# Tuning a minibinder against a Hepatospora eriocheir dUTPase

The target is deoxyuridine 5'-triphosphate nucleotidohydrolase (dUTPase) from Hepatospora eriocheir: MNKPTITFTKLHKDAVIPKLYTEGAAGYDLTILEPLNISPNQFARITTGLKCELPSNLFGFITERSGFSIKTGLEIFGNVENGKEVIIYLKNISKVAVEYPSLTRIAQLIFLIRKKLQ

The starting binder has 63 residues: DIEELKRRLVKFLRREYKIKGPINLKLLRDTPYYYRFRMETNGRTYLVYIYKPTKDVVVIPQN

Backbone model:
Amino acid sequence: MNKPTITFTKLHKDAVIPKLYTEGAAGYDLTILEPLNISPNQFARITTGLKCELPSNLFGFITERSGFSIKTGLEIFGNVENGKEVIIYLKNISKVAVEYPSLTRIAQLIFLIRKKLQ
Amino acid sequence: DIEELKRRLVKFLRREYKIKGPINLKLLRDTPYYYRFRMETNGRTYLVYIYKPTKDVVVIPQN
């Protein structure tokens, strides 16, 4: 009867608690805290201002929002560590600079039952 | 050594995701943090990641 619980905590007053999705695997939109400016081939490490707690049997994977990966020109990745700040890593793999205002939903976080390749 | 990785991944996908029938894998990205593959099986397309630090496998349906 006990289900694992995923908890988000604000580490910054302006952080946005992500919306919970219920279809299939759980996915959450992640919001940037500060404006993003990223030149071609530039790498960035961006905080969401959130801490996430998750049970040890879940893997939290940060990736492009569904359907937007090709359009944005951003390669997005990261993973969630239990009790640590949620950080988004990005690379602009396009030939043009991109800009996004603060509070843009830039990435998604997907939780899955951990399955490791051995 | 990509071909050996693909063979291991196919075996894993059949076991863990109970996939029957042909699996077609194509490597899309090899970055310091992950491998990303396109998987086609049973008329459906998926993205499959292997996260390098932990070896976690992520399967995401595509349309």

The site combines a strand surface, including target Phe59, Phe61, Glu75, Phe77 and Asn79, with the target's tail, Arg114 to Gln118. The binder lays its sheet over the strands, pairs strand 4 with the tail, and flanks the tail with helix 1.

All structures and binding outcomes here are computer predictions, not measurements. Each candidate is built on, and compared with, the current lead.

## p.Leu5Phe

With p.Leu5Phe included, the binder is predicted to underperform the starting design. In helix 1, Leu5 only grazes target Leu117, whereas Phe packs against it. The added contact doesn't explain the loss, though the ring may crowd its surroundings. Leu5 stays.

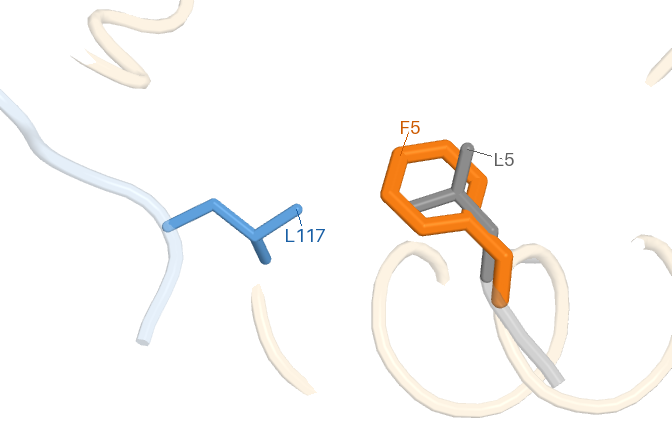
p.Leu5Phe beside target Leu117, with the old side chain gray, the new one orange and target residues blue. Here and below, any dashes link polar atoms that lie close in one sampled model; the text counts only contacts that most of the models share.

## p.Phe12Thr

Predicted affinity for the p.Phe12Thr variant goes up. This helix position trades packing on target Lys115, Lys116 and Leu117 for a hydrogen bond to the Gln118 backbone. Binder Arg15 and Thr54 also gain hydrogen bonds to the tail, suggesting that a small polar residue lets it settle better. This becomes the current lead.

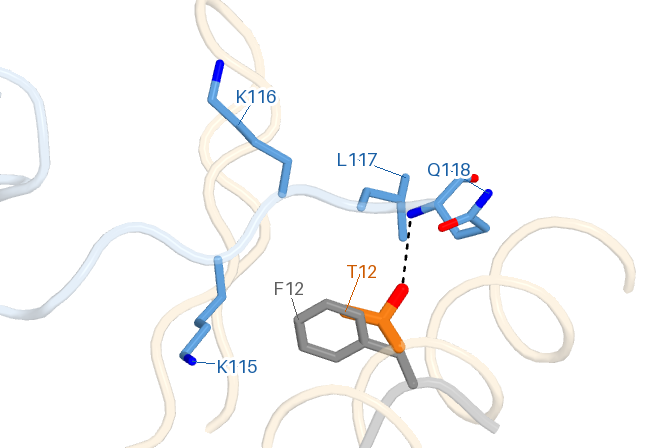
p.Phe12Thr with target Lys115 through Gln118.

## p.Val58Thr

Modelled binding after p.Val58Thr is sharply reduced. In strand 4, both side chains pack on target Phe59, Phe61 and Leu112. Their shapes are similar, so the likely cost is burying a hydroxyl in a greasy patch. Val58 stays.

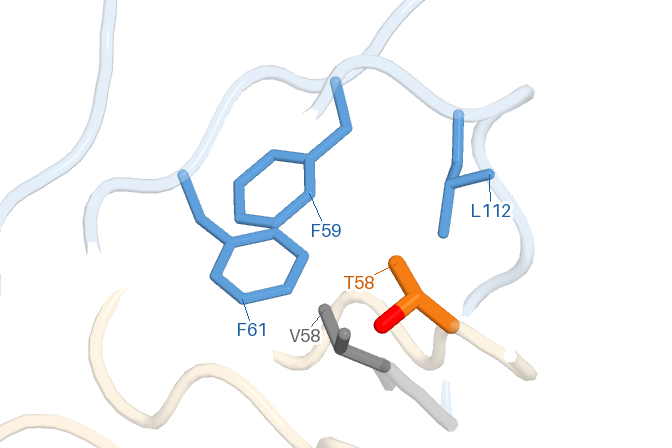
p.Val58Thr with target Phe59, Phe61 and Leu112.

## p.Arg15Glu and p.Tyr51Asp

Together, p.Arg15Glu and p.Tyr51Asp strongly disfavor binding in the model. Helix position 15 still hydrogen-bonds to target Gln118 but stops packing on it. In strand 3, Tyr51 covers target Phe59, Gly78 and Asn79 and hydrogen-bonds to Asn79, while Asp hardly reaches the surface. Losing the ring is a plausible cause, but it isn't isolated. Neither is kept.

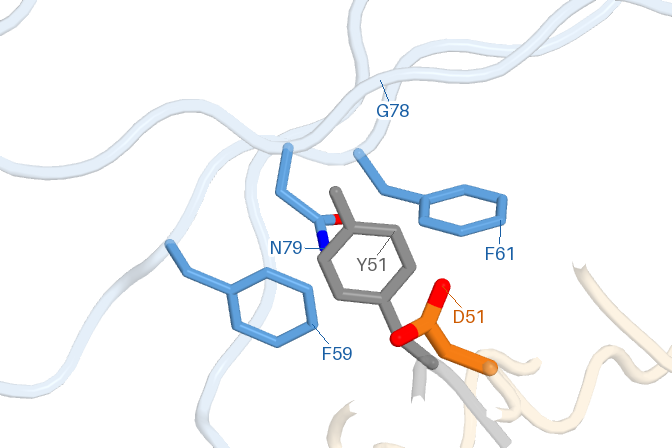
p.Tyr51Asp with target Phe59, Phe61, Gly78 and Asn79.

## p.Tyr33Phe

Computed binding for p.Tyr33Phe is essentially unaltered. This loop residue keeps its packing on target Phe77 and loses that on Phe43. The hydroxyl seems dispensable here, but the current lead stands.

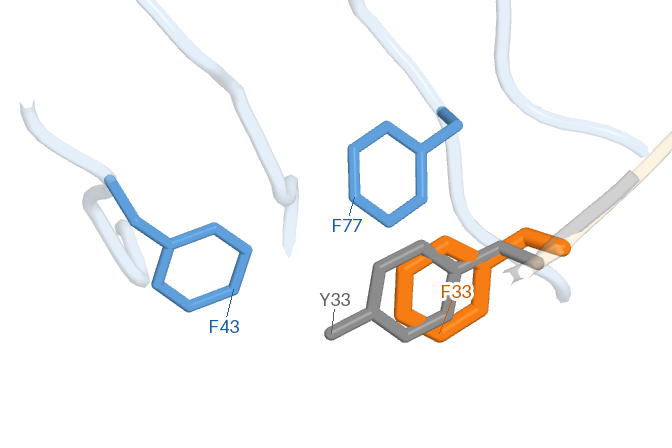
p.Tyr33Phe with target Phe43 and Phe77.

## p.Thr31Lys

The predicted interface for p.Thr31Lys is likely worse than the current lead's. Thr31, in strand 1, only brushes target Glu75. Lys forms a salt bridge there but also approaches target Lys91, and repulsion may outweigh the gain. Binder Arg15 also loses its hydrogen bond to the tail. Thr31 stays.

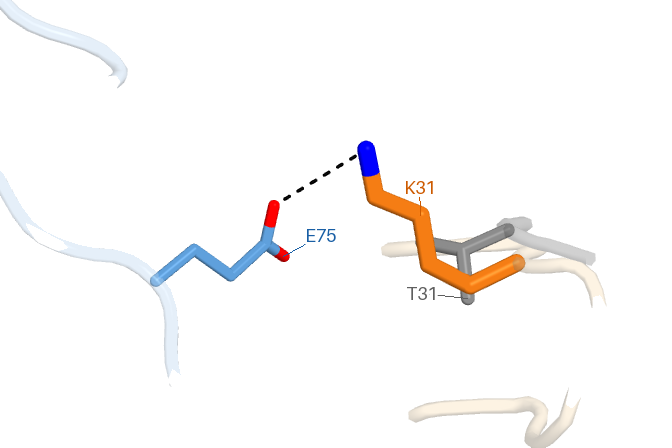
p.Thr31Lys with target Glu75.

## p.Thr54Lys

A binder carrying p.Thr54Lys is expected to trail the current lead. The loop's backbone hydrogen bond to target Lys116 disappears, as does binder Tyr51's bond to target Asn79. A positive charge may be unwelcome beside this basic tail. Thr54 stays.

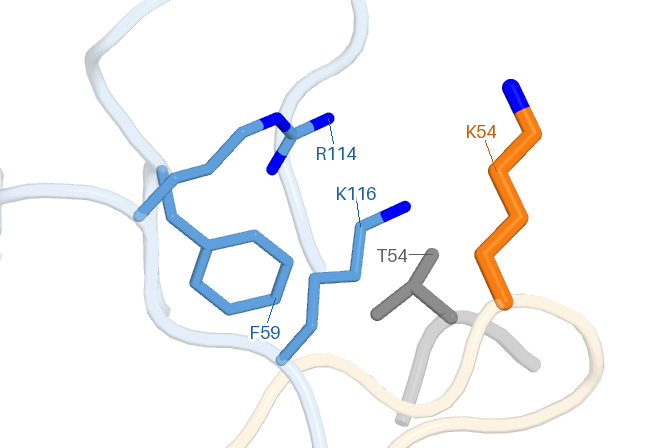
p.Thr54Lys with target Phe59, Arg114 and Lys116.

## p.Arg29His and p.Ile50Phe

Predicted affinity drops with p.Arg29His and p.Ile50Phe. In strand 1, the salt bridge to target Glu75 becomes a hydrogen bond plus packing, although binder Arg36 picks up a bridge to that glutamate. In strand 3, Phe50 packs on target Leu117 as Ile does. The contacts don't single out a culprit, and both are dropped.

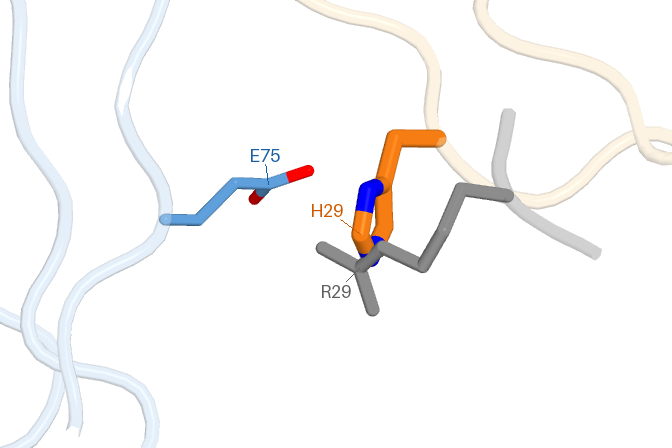
p.Arg29His with target Glu75.

## p.Tyr17Phe and p.Ile60Phe

Modelled binding after p.Tyr17Phe and p.Ile60Phe is tentatively improved. Helix position 17 packs on target Lys115 with either ring. In strand 4, Phe60 extends the contact from target Phe61 to Thr63 and Ile110, and binder Arg36 gains a salt bridge to target Glu75. Broader packing may help, but the credit can't be divided. The pair becomes the current lead.

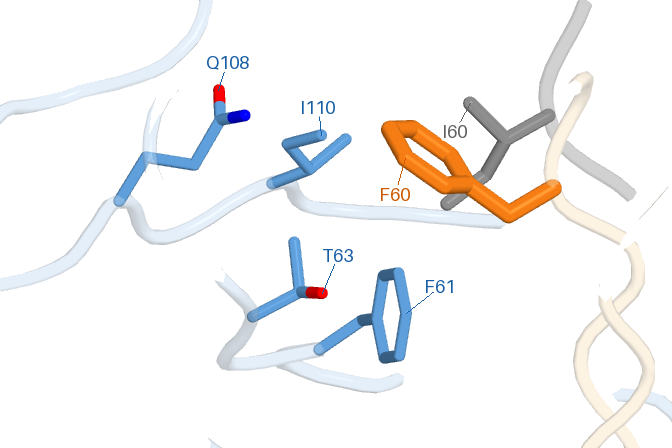
p.Ile60Phe with target Phe61, Thr63, Gln108 and Ile110.

## p.Glu16Asp and p.Arg29Lys

The combination of p.Glu16Asp and p.Arg29Lys disfavors predicted binding. Both preserve charge, and Lys29 still bridges to target Glu75. In the helix, however, Asp16 loses Glu's salt bridge to target Lys115 and hydrogen bond to Gln118. Shorter reach is a reasonable suspect, though untested alone. Neither is kept.

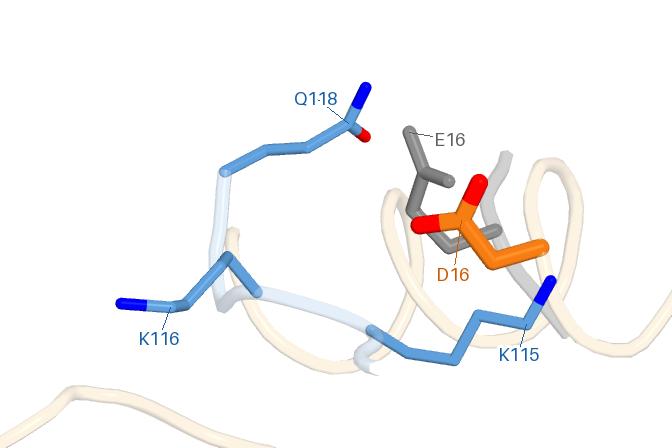
p.Glu16Asp with target Lys115, Lys116 and Gln118.

## p.Arg8Leu and p.Tyr34His

Computed binding is about the same with p.Arg8Leu and p.Tyr34His. Helix position 8 gives up packing on target Leu117 and a hydrogen bond to the Gln118 backbone. In strand 2, His34 keeps a ring on target Phe77 but loses the bond to Glu75. Those bonds may be expendable, or offset by a new one from binder Arg36 to the target Ile76 backbone. The current lead stands.

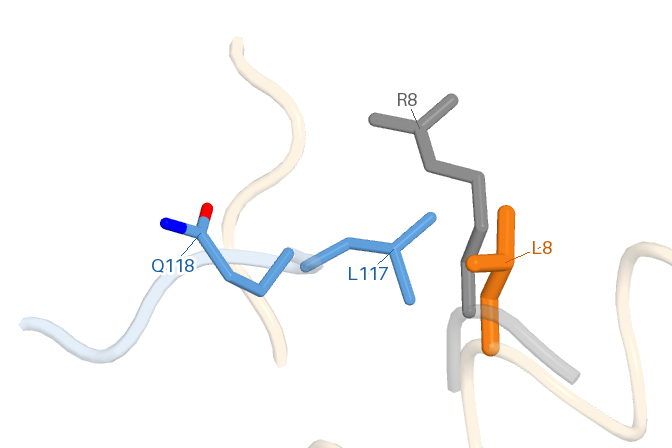
p.Arg8Leu with target Leu117 and Gln118.

## p.Tyr33Phe and p.Tyr51Glu

The predicted interface for p.Tyr33Phe with p.Tyr51Glu is likely far worse than the current lead's. No reliable bound arrangement emerges, so the new contacts are unknown. In the lead, Tyr33 rests on target Phe43, Phe77 and Tyr89, and Tyr51 on Phe59, Phe61, Gly78 and Asn79. Since p.Tyr33Phe alone was neutral on an earlier lead, suspicion falls on placing a carboxylate against that largely nonpolar surface. Both are dropped.

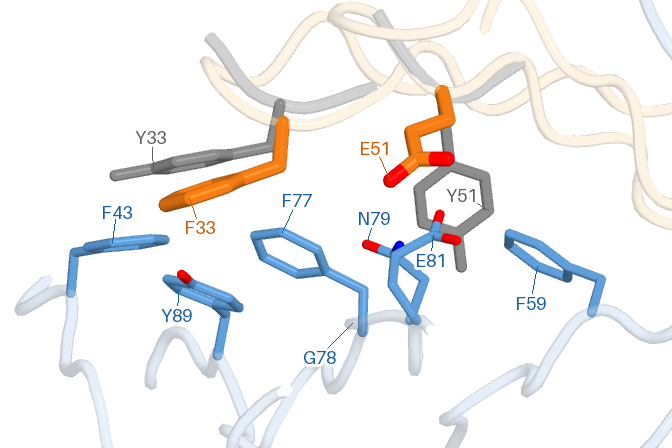
p.Tyr51Glu and p.Tyr33Phe laid onto the earlier design's pose, with target residues including Phe43, Phe59, Phe77 and Asn79.

## p.Tyr51Gln

With p.Tyr51Gln, the binder is expected to underperform the current lead. Gln touches target Phe77 and hydrogen-bonds to Asn79, but leaves Phe59, Phe61 and Gly78. Even an uncharged replacement falls short, suggesting that the ring's broad face matters. Tyr51 stays.

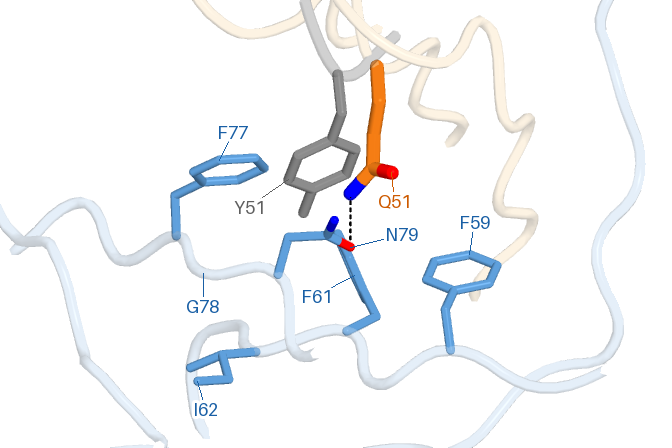
p.Tyr51Gln with target residues including Phe59, Phe61, Phe77 and Asn79.

## p.Tyr49Gly and p.Phe60Ile

Predicted affinity rises with p.Tyr49Gly and p.Phe60Ile. Strand 3 loses Tyr49's packing on target Phe61, and the restored Ile60 contacts Phe61 but not Thr63 or Ile110. Meanwhile, binder Thr31 reaches target Phe43, and binder Leu9 reaches Leu117. Removing bulk may let the sheet reseat, though neither mutation is isolated. This becomes the current lead.

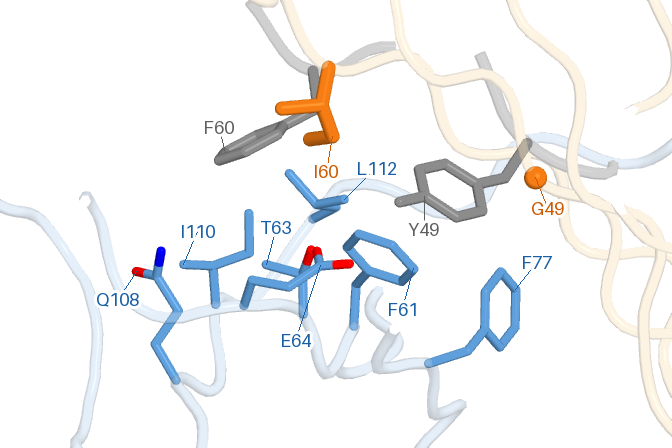
p.Phe60Ile and p.Tyr49Gly with target residues including Phe61, Thr63, Phe77 and Ile110.

## p.Glu4Lys and p.Val57Phe

Modelled binding after p.Glu4Lys and p.Val57Phe is greatly reduced. Helix position 4 has no lasting target contact either way. In strand 4, Phe57 keeps the backbone pairing with target Lys115 but shifts its packing off Leu117, and binder Thr12 loses its bond to Gln118. The ring may displace the tail, although the charge reversal could also contribute. Neither is kept.

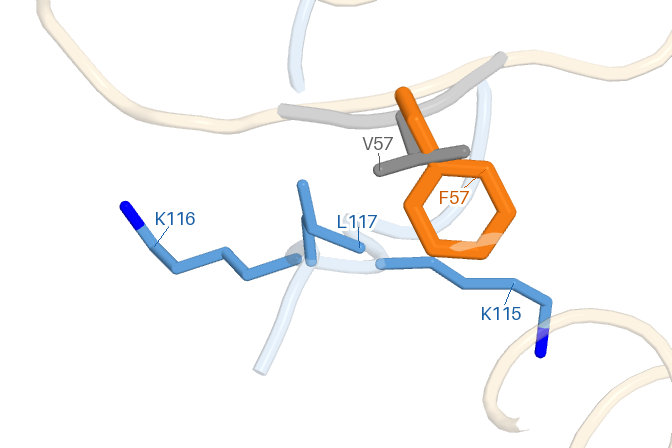
p.Val57Phe with target Lys115, Lys116 and Leu117.

## p.Tyr34Asp

In the model, p.Tyr34Asp disfavors binding. Tyr34 now nestles against target Phe43, Phe77 and Tyr89, whereas Asp only skims Phe61 and Phe77. A short, charged side chain probably can't replace that aromatic packing, even with binder Arg29 gaining a salt bridge to target Glu64. Tyr34 stays.

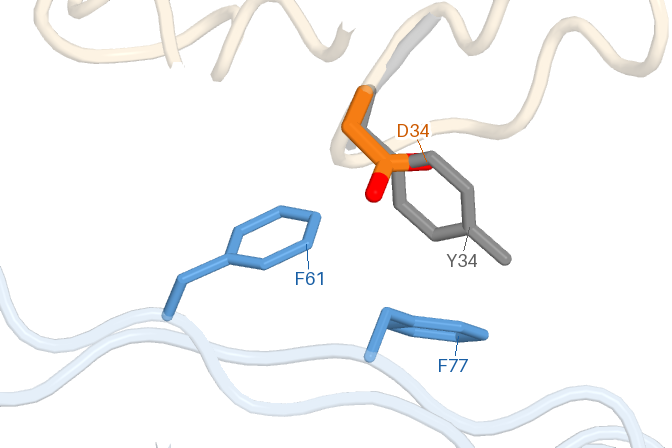
p.Tyr34Asp with target Phe61 and Phe77, the old binder laid onto the new pose.

## p.Tyr51Trp

Computed binding for p.Tyr51Trp is about unchanged. Trp retains the packing on target Phe77, Asn79 and Tyr89, adds Gly78, and loses the hydrogen bond to Tyr89. This fits a position that needs an aromatic face more than a hydroxyl. The current lead stands.

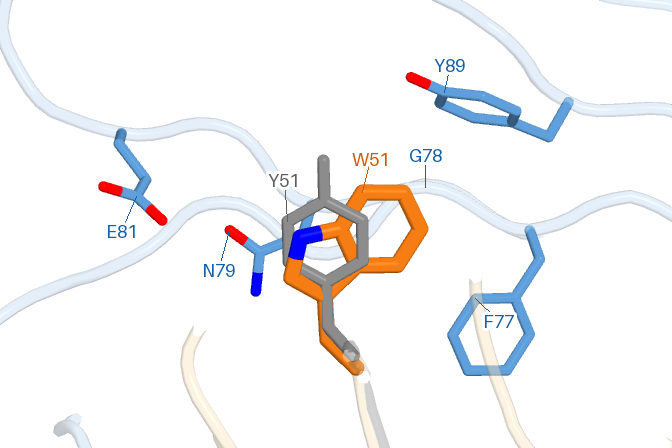
p.Tyr51Trp with target Phe77, Gly78, Asn79, Glu81 and Tyr89.

## p.Ile50Pro and p.Ile60Gln

The predicted interface for p.Ile50Pro with p.Ile60Gln is likely much worse than the current lead's. Pro50 loses contact with target Leu117 and, lacking a backbone NH, may distort strand 3. Gln60 still touches target Phe61 and adds a hydrogen bond to Thr63, but brings polarity to a hydrophobic patch. Either could hurt, and both are dropped.

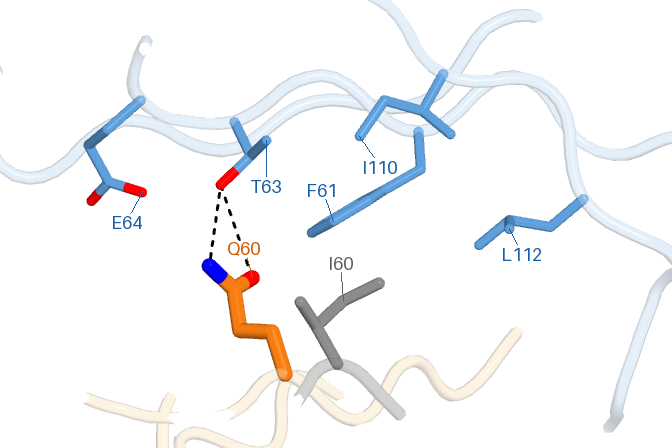
p.Ile60Gln with target Phe61, Thr63, Glu64, Ile110 and Leu112.

## p.Phe17Leu and p.Ile60Val

With p.Phe17Leu and p.Ile60Val included, the binder is expected to fall far behind the current lead. Leu17 scarcely reaches target Lys115, and neighboring binder Glu16 loses its salt bridge to that lysine. Val60 still packs on target Phe61. The ring at 17 may hold the lysine in place, but the smaller Val could also cost something. Neither is kept.

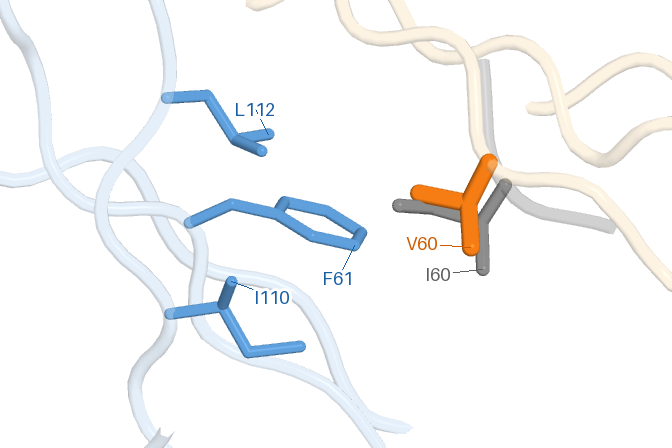
p.Ile60Val with target Phe61, Ile110 and Leu112.

## What this target wants

The best design carries p.Phe12Thr, p.Tyr17Phe and p.Tyr49Gly, with position 60 back at Ile. It is predicted to bind far better than the start, with a confidently modelled interface.

Its sequence is: DIEELKRRLVKTLRREFKIKGPINLKLLRDTPYYYRFRMETNGRTYLVGIYKPTKDVVVIPQN

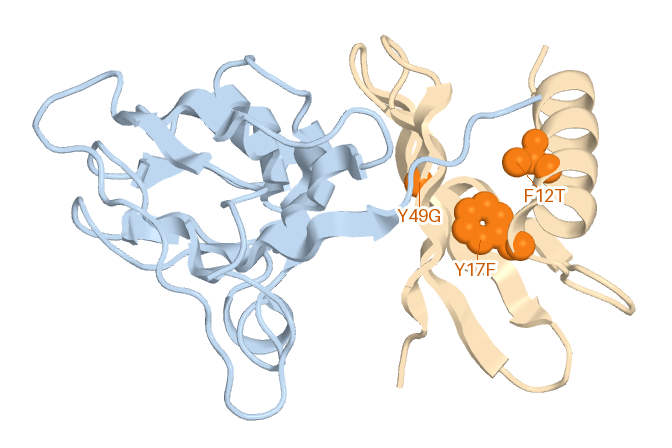
The final complex, with the target pale blue, the binder pale orange and side chains that differ from the start as orange spheres.

Along the target's tail, the predictions favor backbone pairing through binder Lys55 and Val57, with Thr54 beside them and small, polar Thr at 12. The best design also holds target Lys115 with Glu16 and an aromatic at 17, and Leu117 with Ile50 and Val57. Those four binder positions were changed only in paired mutations, so their individual importance is less certain.

On the target's strands, the predictions favor nonpolar Val58 against Phe61 and Leu112, Tyr or Trp at binder position 51, and a ring at 34 near target Phe77. Gly49 with Ile60 is preferred over Tyr49 with Phe60. Binder Arg29 and Arg36 supply salt bridges to the target's acidic Glu75 and Glu64.

The predictions argue against a hydroxyl at binder position 58, acidic or nonaromatic replacements at 34 and 51, Lys at 31 or 54, and Phe at 5. More tentatively, avoid bulk at 57 and Pro at 50.